Reshaping a minibinder against Cas2

The starting design was a 70-residue helical minibinder that rested two of its helices against the CRISPR-associated endoribonuclease Cas2.

Target sequence: MLFWVIYDISDDRLRLKVSEKCKDYGLKRLQKSAFFGDMSKNSAETLAVEVEKILSDEKNTEEDCVFLLPMCKSCISKKITIGRGFDEEQFMDKFYTFFR

Starting binder sequence: SNNFTDDDFVRMLLKILKKIVRGRLDEAMSLAKELKRRLRESKIEEYKKQLYLAIASNLIHIVRAKKAAQ

Predicted complex (target, then binder):
Amino acid sequence: MLFWVIYDISDDRLRLKVSEKCKDYGLKRLQKSAFFGDMSKNSAETLAVEVEKILSDEKNTEEDCVFLLPMCKSCISKKITIGRGFDEEQFMDKFYTFFR
Amino acid sequence: SNNFTDDDFVRMLLKILKKIVRGRLDEAMSLAKELKRRLRESKIEEYKKQLYLAIASNLIHIVRAKKAAQ
Repeated sequence: MLFWVIYDISDDRLRLKVSEKCKDYGLKRLQKSAFFGDMSKNSAETLAVEVEKILSDEKNTEEDCVFLLPMCKSCISKKITIGRGFDEEQFMDKFYTFFR
Repeated sequence: SNNFTDDDFVRMLLKILKKIVRGRLDEAMSLAKELKRRLRESKIEEYKKQLYLAIASNLIHIVRAKKAAQ
């Protein structure tokens, strides 16, 4: 399952820890604050828990955020499939955020 | 403009996501469409541009799905 991660974290050490965790899960850096890659839903949930633990640090601010979002593979190939073995609408409705 | 960068993409993307979380779906839709326009006009590398456009299209689908569920 394809996921992407984007974050806005003010503390340099916390930001580094989040980026290293994304790499540990096999995600590839798109740019300074964005990662993309293939992982299972279970791995994405575990990554979410680990990022939450990193952000429980006292240097975390209320403005800090991390978004972990699923993406259908067809969106990357410029092909969108709806109502087949990969239901893009159900996939798009299941998206994860940490700080609301 | 011709100077739309990867940093500009990330800033707009975060802004759109925050609006989605806050339930400001019409604003999020408008920004996501503007993001796609800025990406198409940008000089960002083609493979990155296609990935960024796919991400922006994902957001539009998310917004549409959330509106339809009301």

In binder helix 1, V10, L13, L14 and L17 covered a patch of Cas2 strands that included W4, I6 and F67. In helix 3, L51, I55 and L59 lay against the target's F36, M71 and W4, while N58 hydrogen-bonded to the backbone of the target's P70. Every structure and outcome here is a model's prediction, and none has been checked by experiment. Each mutant was made from the best design so far, the current lead, and compared with it. All changes were in the binder.

The first mutant, V10N, was predicted to destabilize the complex. The valine had touched the target's I6 and Q31, and asparagine kept the I6 contact while hydrogen-bonding to Q31. That bond may not have repaid the cost of placing a polar amide beside a hydrophobic side chain.

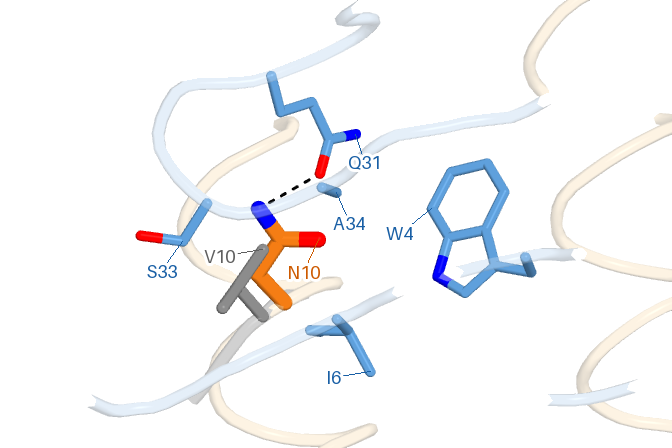
V10N near target W4, I6 and Q31, with the old side chain gray, the new one orange and the target's residues blue. Here and below, any dashes link polar atoms that lie close in one sampled model; some don't hold up in repeat predictions, and the text doesn't count them.

I55R was predicted to be severely damaging. The isoleucine in helix 3 had sat against the target's W4 and M71, and with arginine the binder could no longer be placed reliably. A long, charged side chain probably suited this greasy spot poorly.

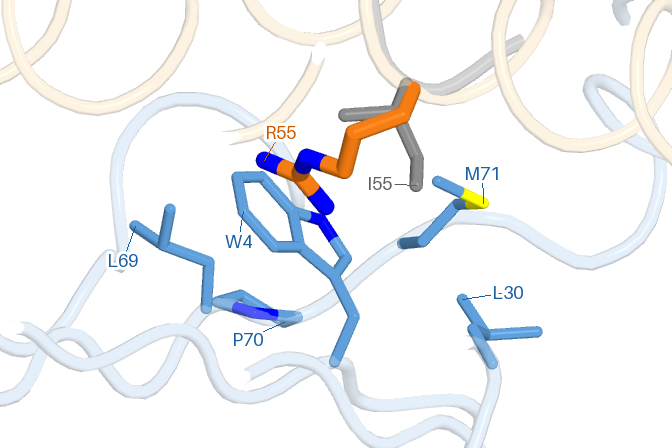
I55R laid onto the earlier design's pose, near target W4, L69 and M71.

I20L was predicted to leave binding essentially unchanged. The binder settled a little differently, but neither side chain at this helix 1 position kept a consistent contact with Cas2. The starting design remained the current lead.

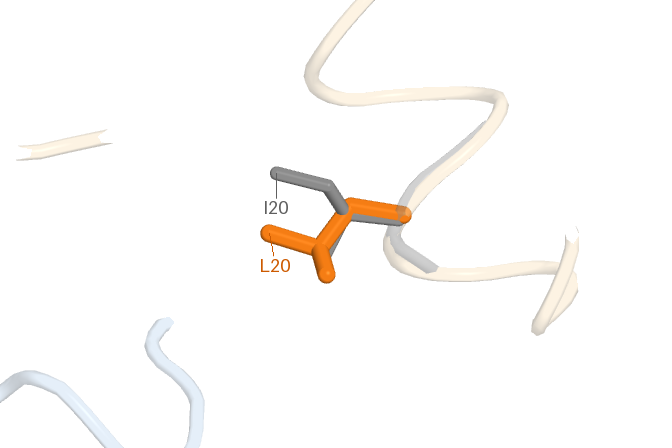
I20L, with the old binder laid onto the new pose and no target residue close enough to draw.

A54G+S57N was predicted to boost binding and became the current lead. In helix 3, alanine had leaned on the target's C75, whereas glycine only grazed C75 and M71. N57 reached C75, which serine had not, and the binder's N58 gained a C75 contact and a hydrogen bond to the target's C72 backbone. The pair may have let the helix sit more snugly, though neither change was tested alone.

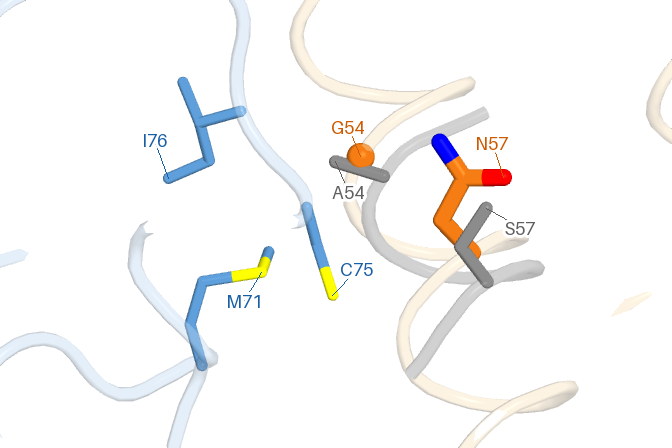
A54G+S57N beside target M71, C75 and I76.

N58R was predicted to diminish binding sharply. Asparagine had hydrogen-bonded to the target backbone at P70 and C72, while arginine made neither bond and touched only M71 and C75. The binder also moved, with L13 and L17 leaving the target's W4 as F9 and Y52 arrived there. In this sequence, the new arrangement apparently did not make up for the lost bonds.

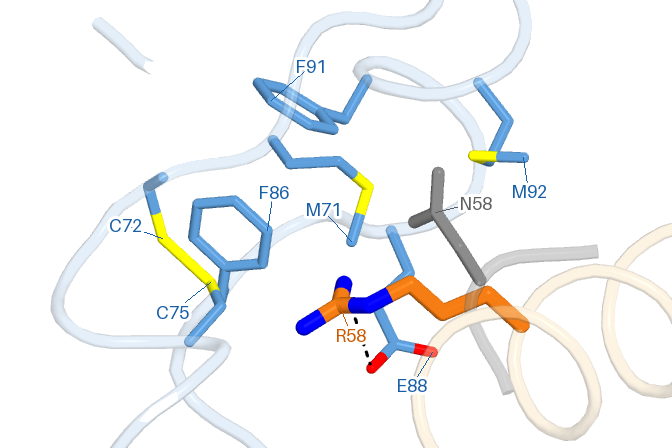
N58R among target M71, C72, C75 and F91.

For L17E+L53N, the prediction was a heavily destabilized complex, with no dependable placement of the binder. L17 had lain against the target's W4 and F67, while L53 only brushed C75. A carboxylate between aromatic rings was the likelier problem, but the two changes were not separated.

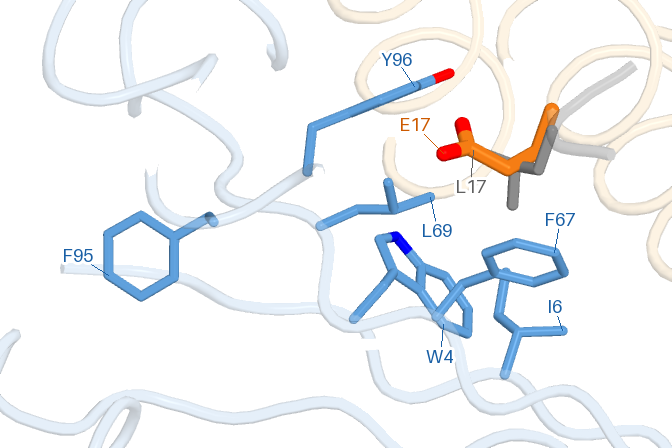
L17E near target W4, I6, F67 and L69.

V21P+G54Y was predicted to be highly damaging. Position 21 lost its contact with the target's F99. Y54 reached the target's M71, C75 and I80, but the binder's N57 and L59 let go of C75 and W4, respectively. Proline lacks the backbone hydrogen a helix relies on and may have disturbed helix 1, although the tyrosine could have contributed.

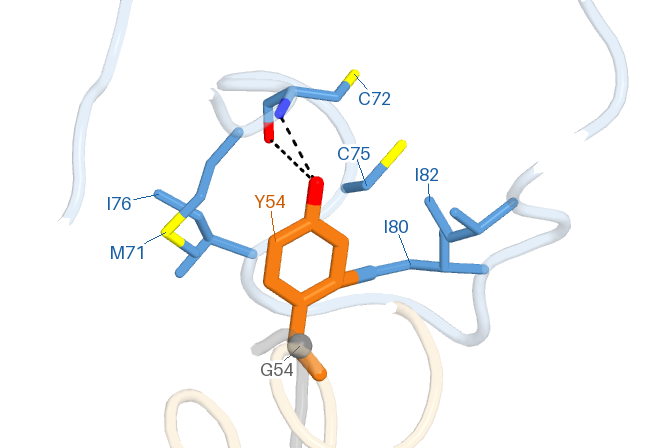
G54Y against target M71, C75 and I80.

With H61E, predicted binding fell steeply. The histidine in helix 3 had rested on the target's C75 and M92, and glutamate found no lasting partner. The binder changed position, and V10, L17 and L51 lost contacts with the target's I6, W4 and F36, respectively. The cost may have come from that wider rearrangement.

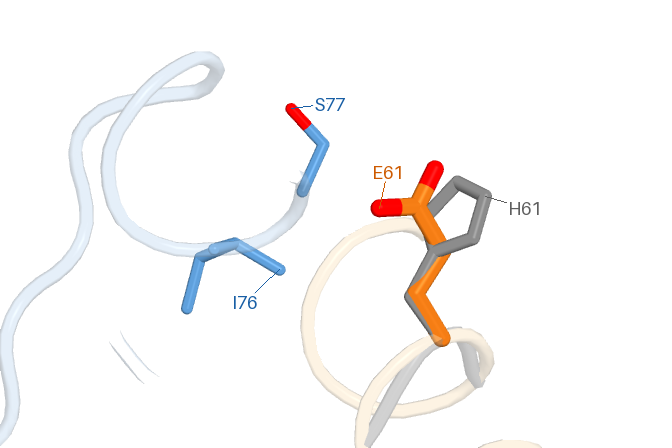
H61E near target I76 and S77, with the old binder laid onto the new pose.

D7Q+L51F was predicted to destabilize the complex greatly. Q7 leaned on the target's Q31, which aspartate had only skimmed. Leucine at 51 had met the target's L30 and F36, whereas phenylalanine met W4, F36 and I76, and the binder's L13 and L17 came off W4 as the pose changed. The larger ring may have forced a poorer fit, but the contacts did not settle which change was responsible.

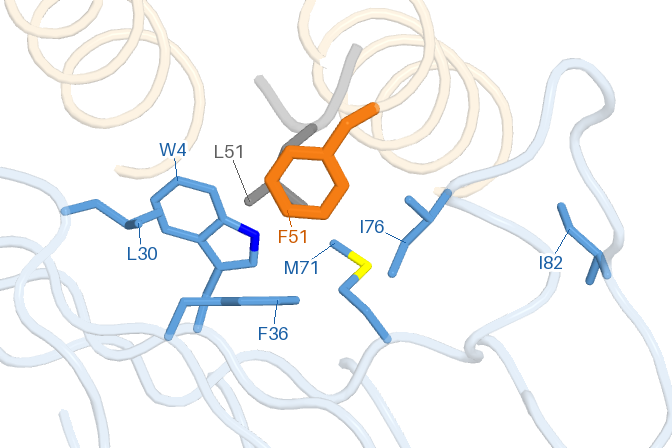
L51F among target W4, L30, F36 and I76.

I55L+N58R was predicted to be advantageous, and it took over as the current lead. L55 kept the target's W4 and M71 and added L69. R58 touched M71 and I76, again without asparagine's backbone bonds. The binder repositioned, bringing L51 onto the target's W4 and taking L13 and L17 off it. Since N58R alone had been very costly, leucine evidently made the difference, perhaps because its branch lies farther from the backbone than isoleucine's and suited the new arrangement. Whether arginine added anything remained unknown.

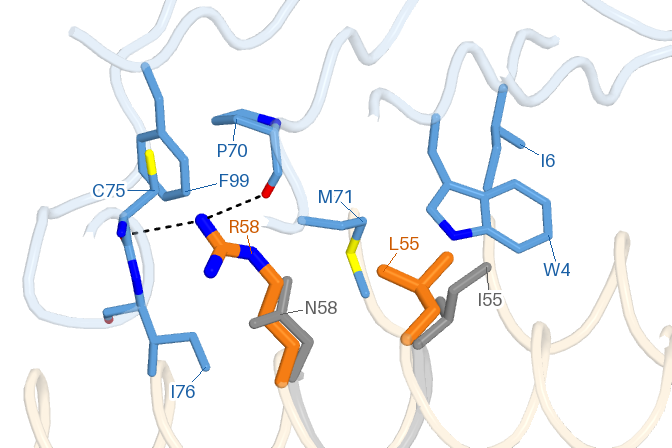
I55L+N58R near target W4, M71 and I76, with the old binder laid onto the new pose.

L14N was predicted to diminish binding drastically. This helix 1 leucine had spanned the target's I6, Y7, D8 and F67, and without it no convincing complex emerged. Asparagine is similar in size but polar, which suggested that the site needed a hydrophobic side chain.

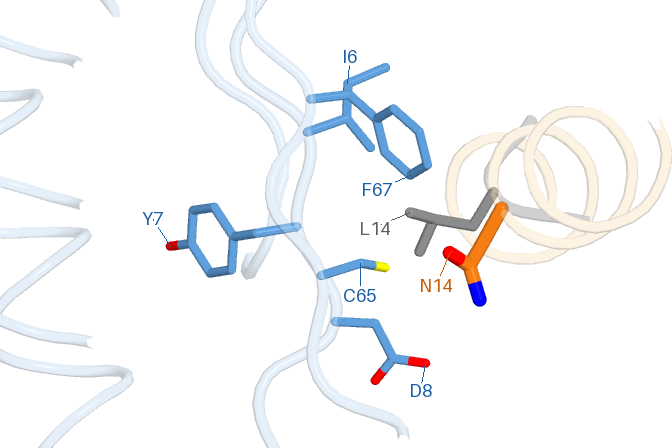
L14N laid onto the earlier design's pose, near target I6, Y7, D8 and F67.

L14A+L17F was predicted to do major damage, and the binder's position became uncertain. Alanine removed most of the side chain covering the target's I6 and F67, while phenylalanine added bulk where L17 had met F67 and L69. A cavity, crowding or both could have been responsible.

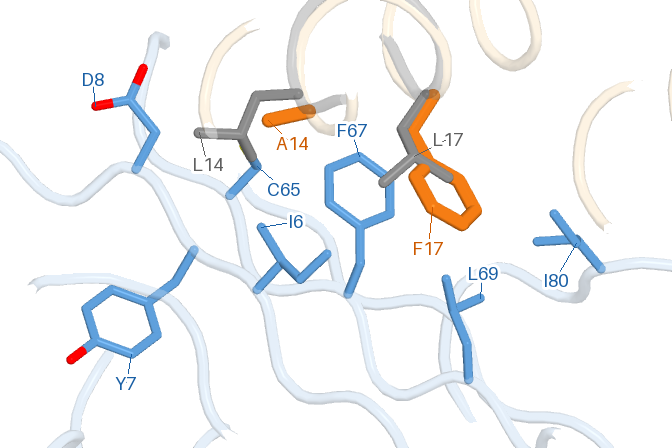
L14A+L17F laid onto the earlier design's pose, near target I6, F67 and L69.

L13A was predicted to stabilize the complex and became the current lead. Leucine had rested on the target's I6, which alanine only just reached. Elsewhere, the binder's F9 gained contact with the target's W4, Y52 with L30, and R58 with C75, although D7 lost a salt bridge to the target's K32. Trimming this helix 1 side chain may have given its neighbors room to settle onto Cas2.

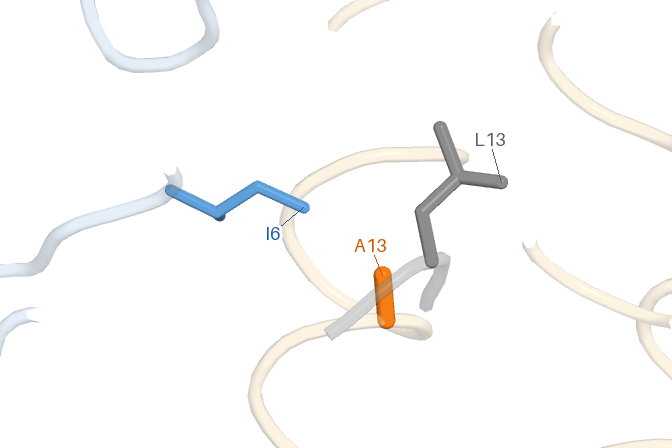
L13A beside target I6.

N57Y+K66Y was predicted to be tolerated, with no clear gain. In helix 3, position 57 lost its light touch on the target's C75, as R58 lost its own contact there, and Y66 merely brushed the target's F95. Neither ring found much surface to cover, and the current lead stayed.

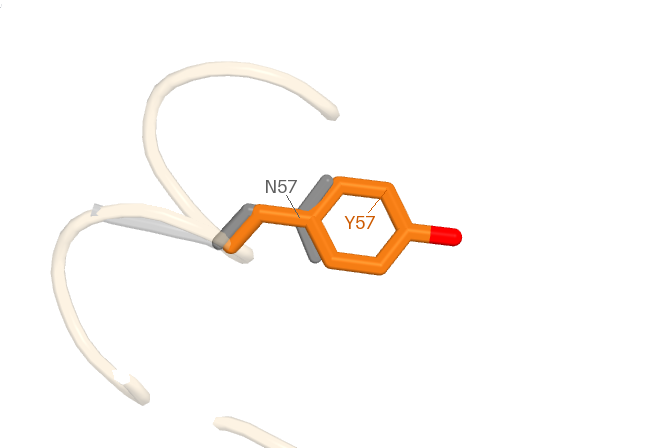
N57Y, with the old binder laid onto the new pose and no target residue close enough to draw.

L14W+I62F was predicted to destabilize the complex severely, leaving no trustworthy pose. I62 had no regular target contact by this stage, whereas L14 still lay across the target's I6, Y7, D8 and F67. Tryptophan may have been too large for that site, though an effect of F62 could not be excluded.

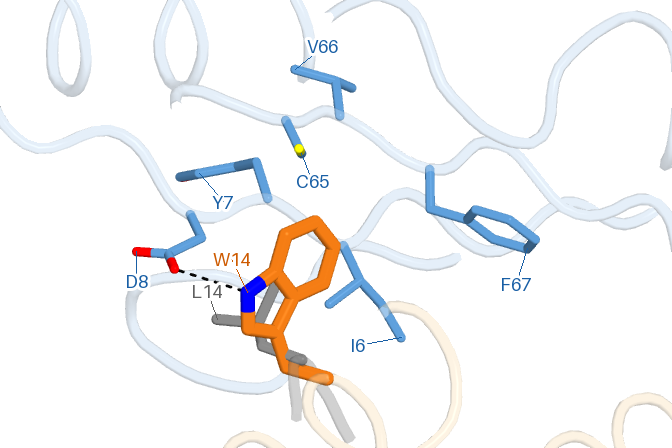
L14W near target I6, Y7, D8 and F67.

A large loss of binding was predicted for L14D+L17I, which could not be placed with confidence. Aspartate put a negative charge on a mostly hydrophobic patch and next to the target's own D8. That seemed a more likely cause than the milder swap at 17, beside the target's F67 and L69, but neither was isolated.

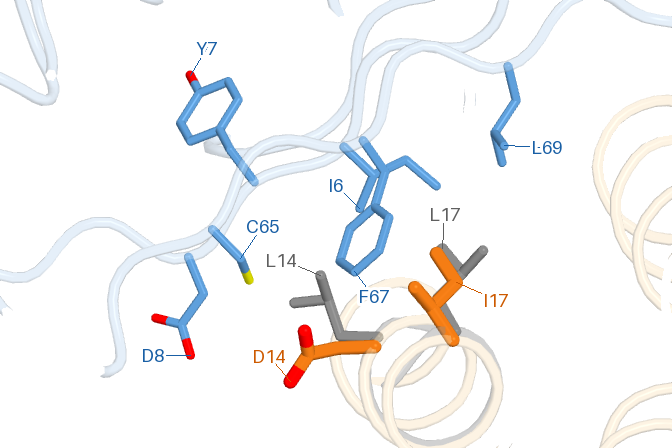
L14D+L17I laid onto the earlier design's pose, near target I6, D8, F67 and L69.

G54Y+H61G was predicted to be roughly neutral and was not kept. Tyrosine lay against the target's F36 and M71, where glycine had made only faint contacts, while both position 61 and R58 lost the target's C75. Gains and losses may have cancelled. In this background, at least, position 54 had room for a large ring.

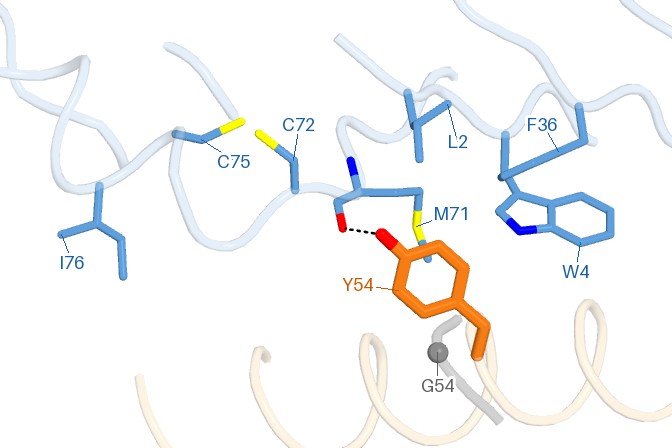
G54Y near target F36, M71, C75 and I76.

G54S+H61D was predicted to be tolerated without improving on the current lead. Serine lightly touched the target's W4 and M71, aspartate made no persistent contact, and R58 lost the target's C75 and M92. H61 had only been grazing C75 by then, which may explain why an acidic residue cost little here when H61E had cost so much earlier.

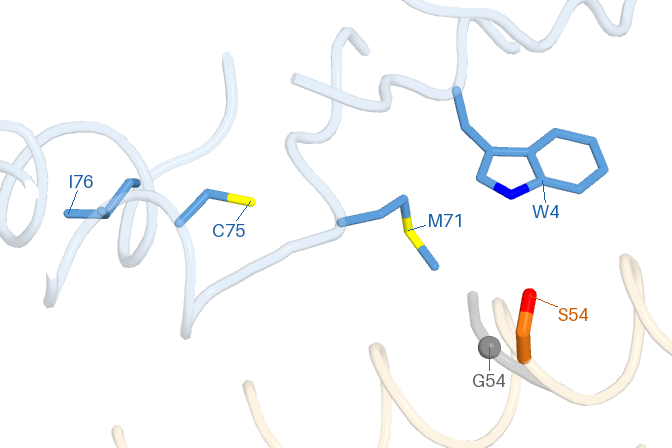
G54S near target W4, M71, C75 and I76.

The best design overall carried L13A+A54G+I55L+S57N+N58R. It was predicted to bind far better than the starting design, with a confidently modelled interface.

Final binder sequence: SNNFTDDDFVRMALKILKKIVRGRLDEAMSLAKELKRRLRESKIEEYKKQLYLGLANRLIHIVRAKKAAQ

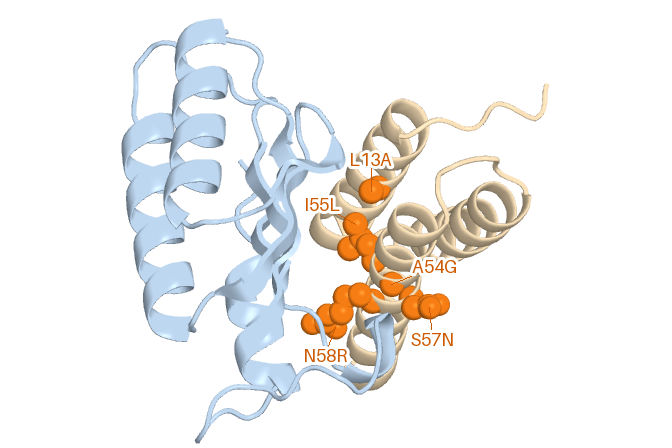
The whole final complex, with the target pale blue, the binder pale orange and the side chains that differ from the start as orange spheres.

The predictions favor a binder that covers the Cas2 strands with well-fitted hydrophobic side chains. In helix 1, that means leucine at 14 over the target's I6 and F67, and probably leucine at 17 against F67 and L69, although 17 was never changed alone. Valine suits position 10, and a small alanine suits 13. In helix 3, leucines at 51 and 55 meet the target's L30, F36 and W4, with the binder's F9 and Y52 also gathering around W4.

Around this core, the final model has the binder's K18 forming a salt bridge with the target's D8, and R58 hydrogen-bonding to the target's P70 backbone, though arginine was favored only alongside L55. Positions 54, 57, 61 and 66 accepted quite different residues in the final background. The predictions argue against polar or charged side chains at 10, 14 and 55 and, less certainly, against a charge at 17, bulky rings at 14, 17 or 51, and proline in helix 1.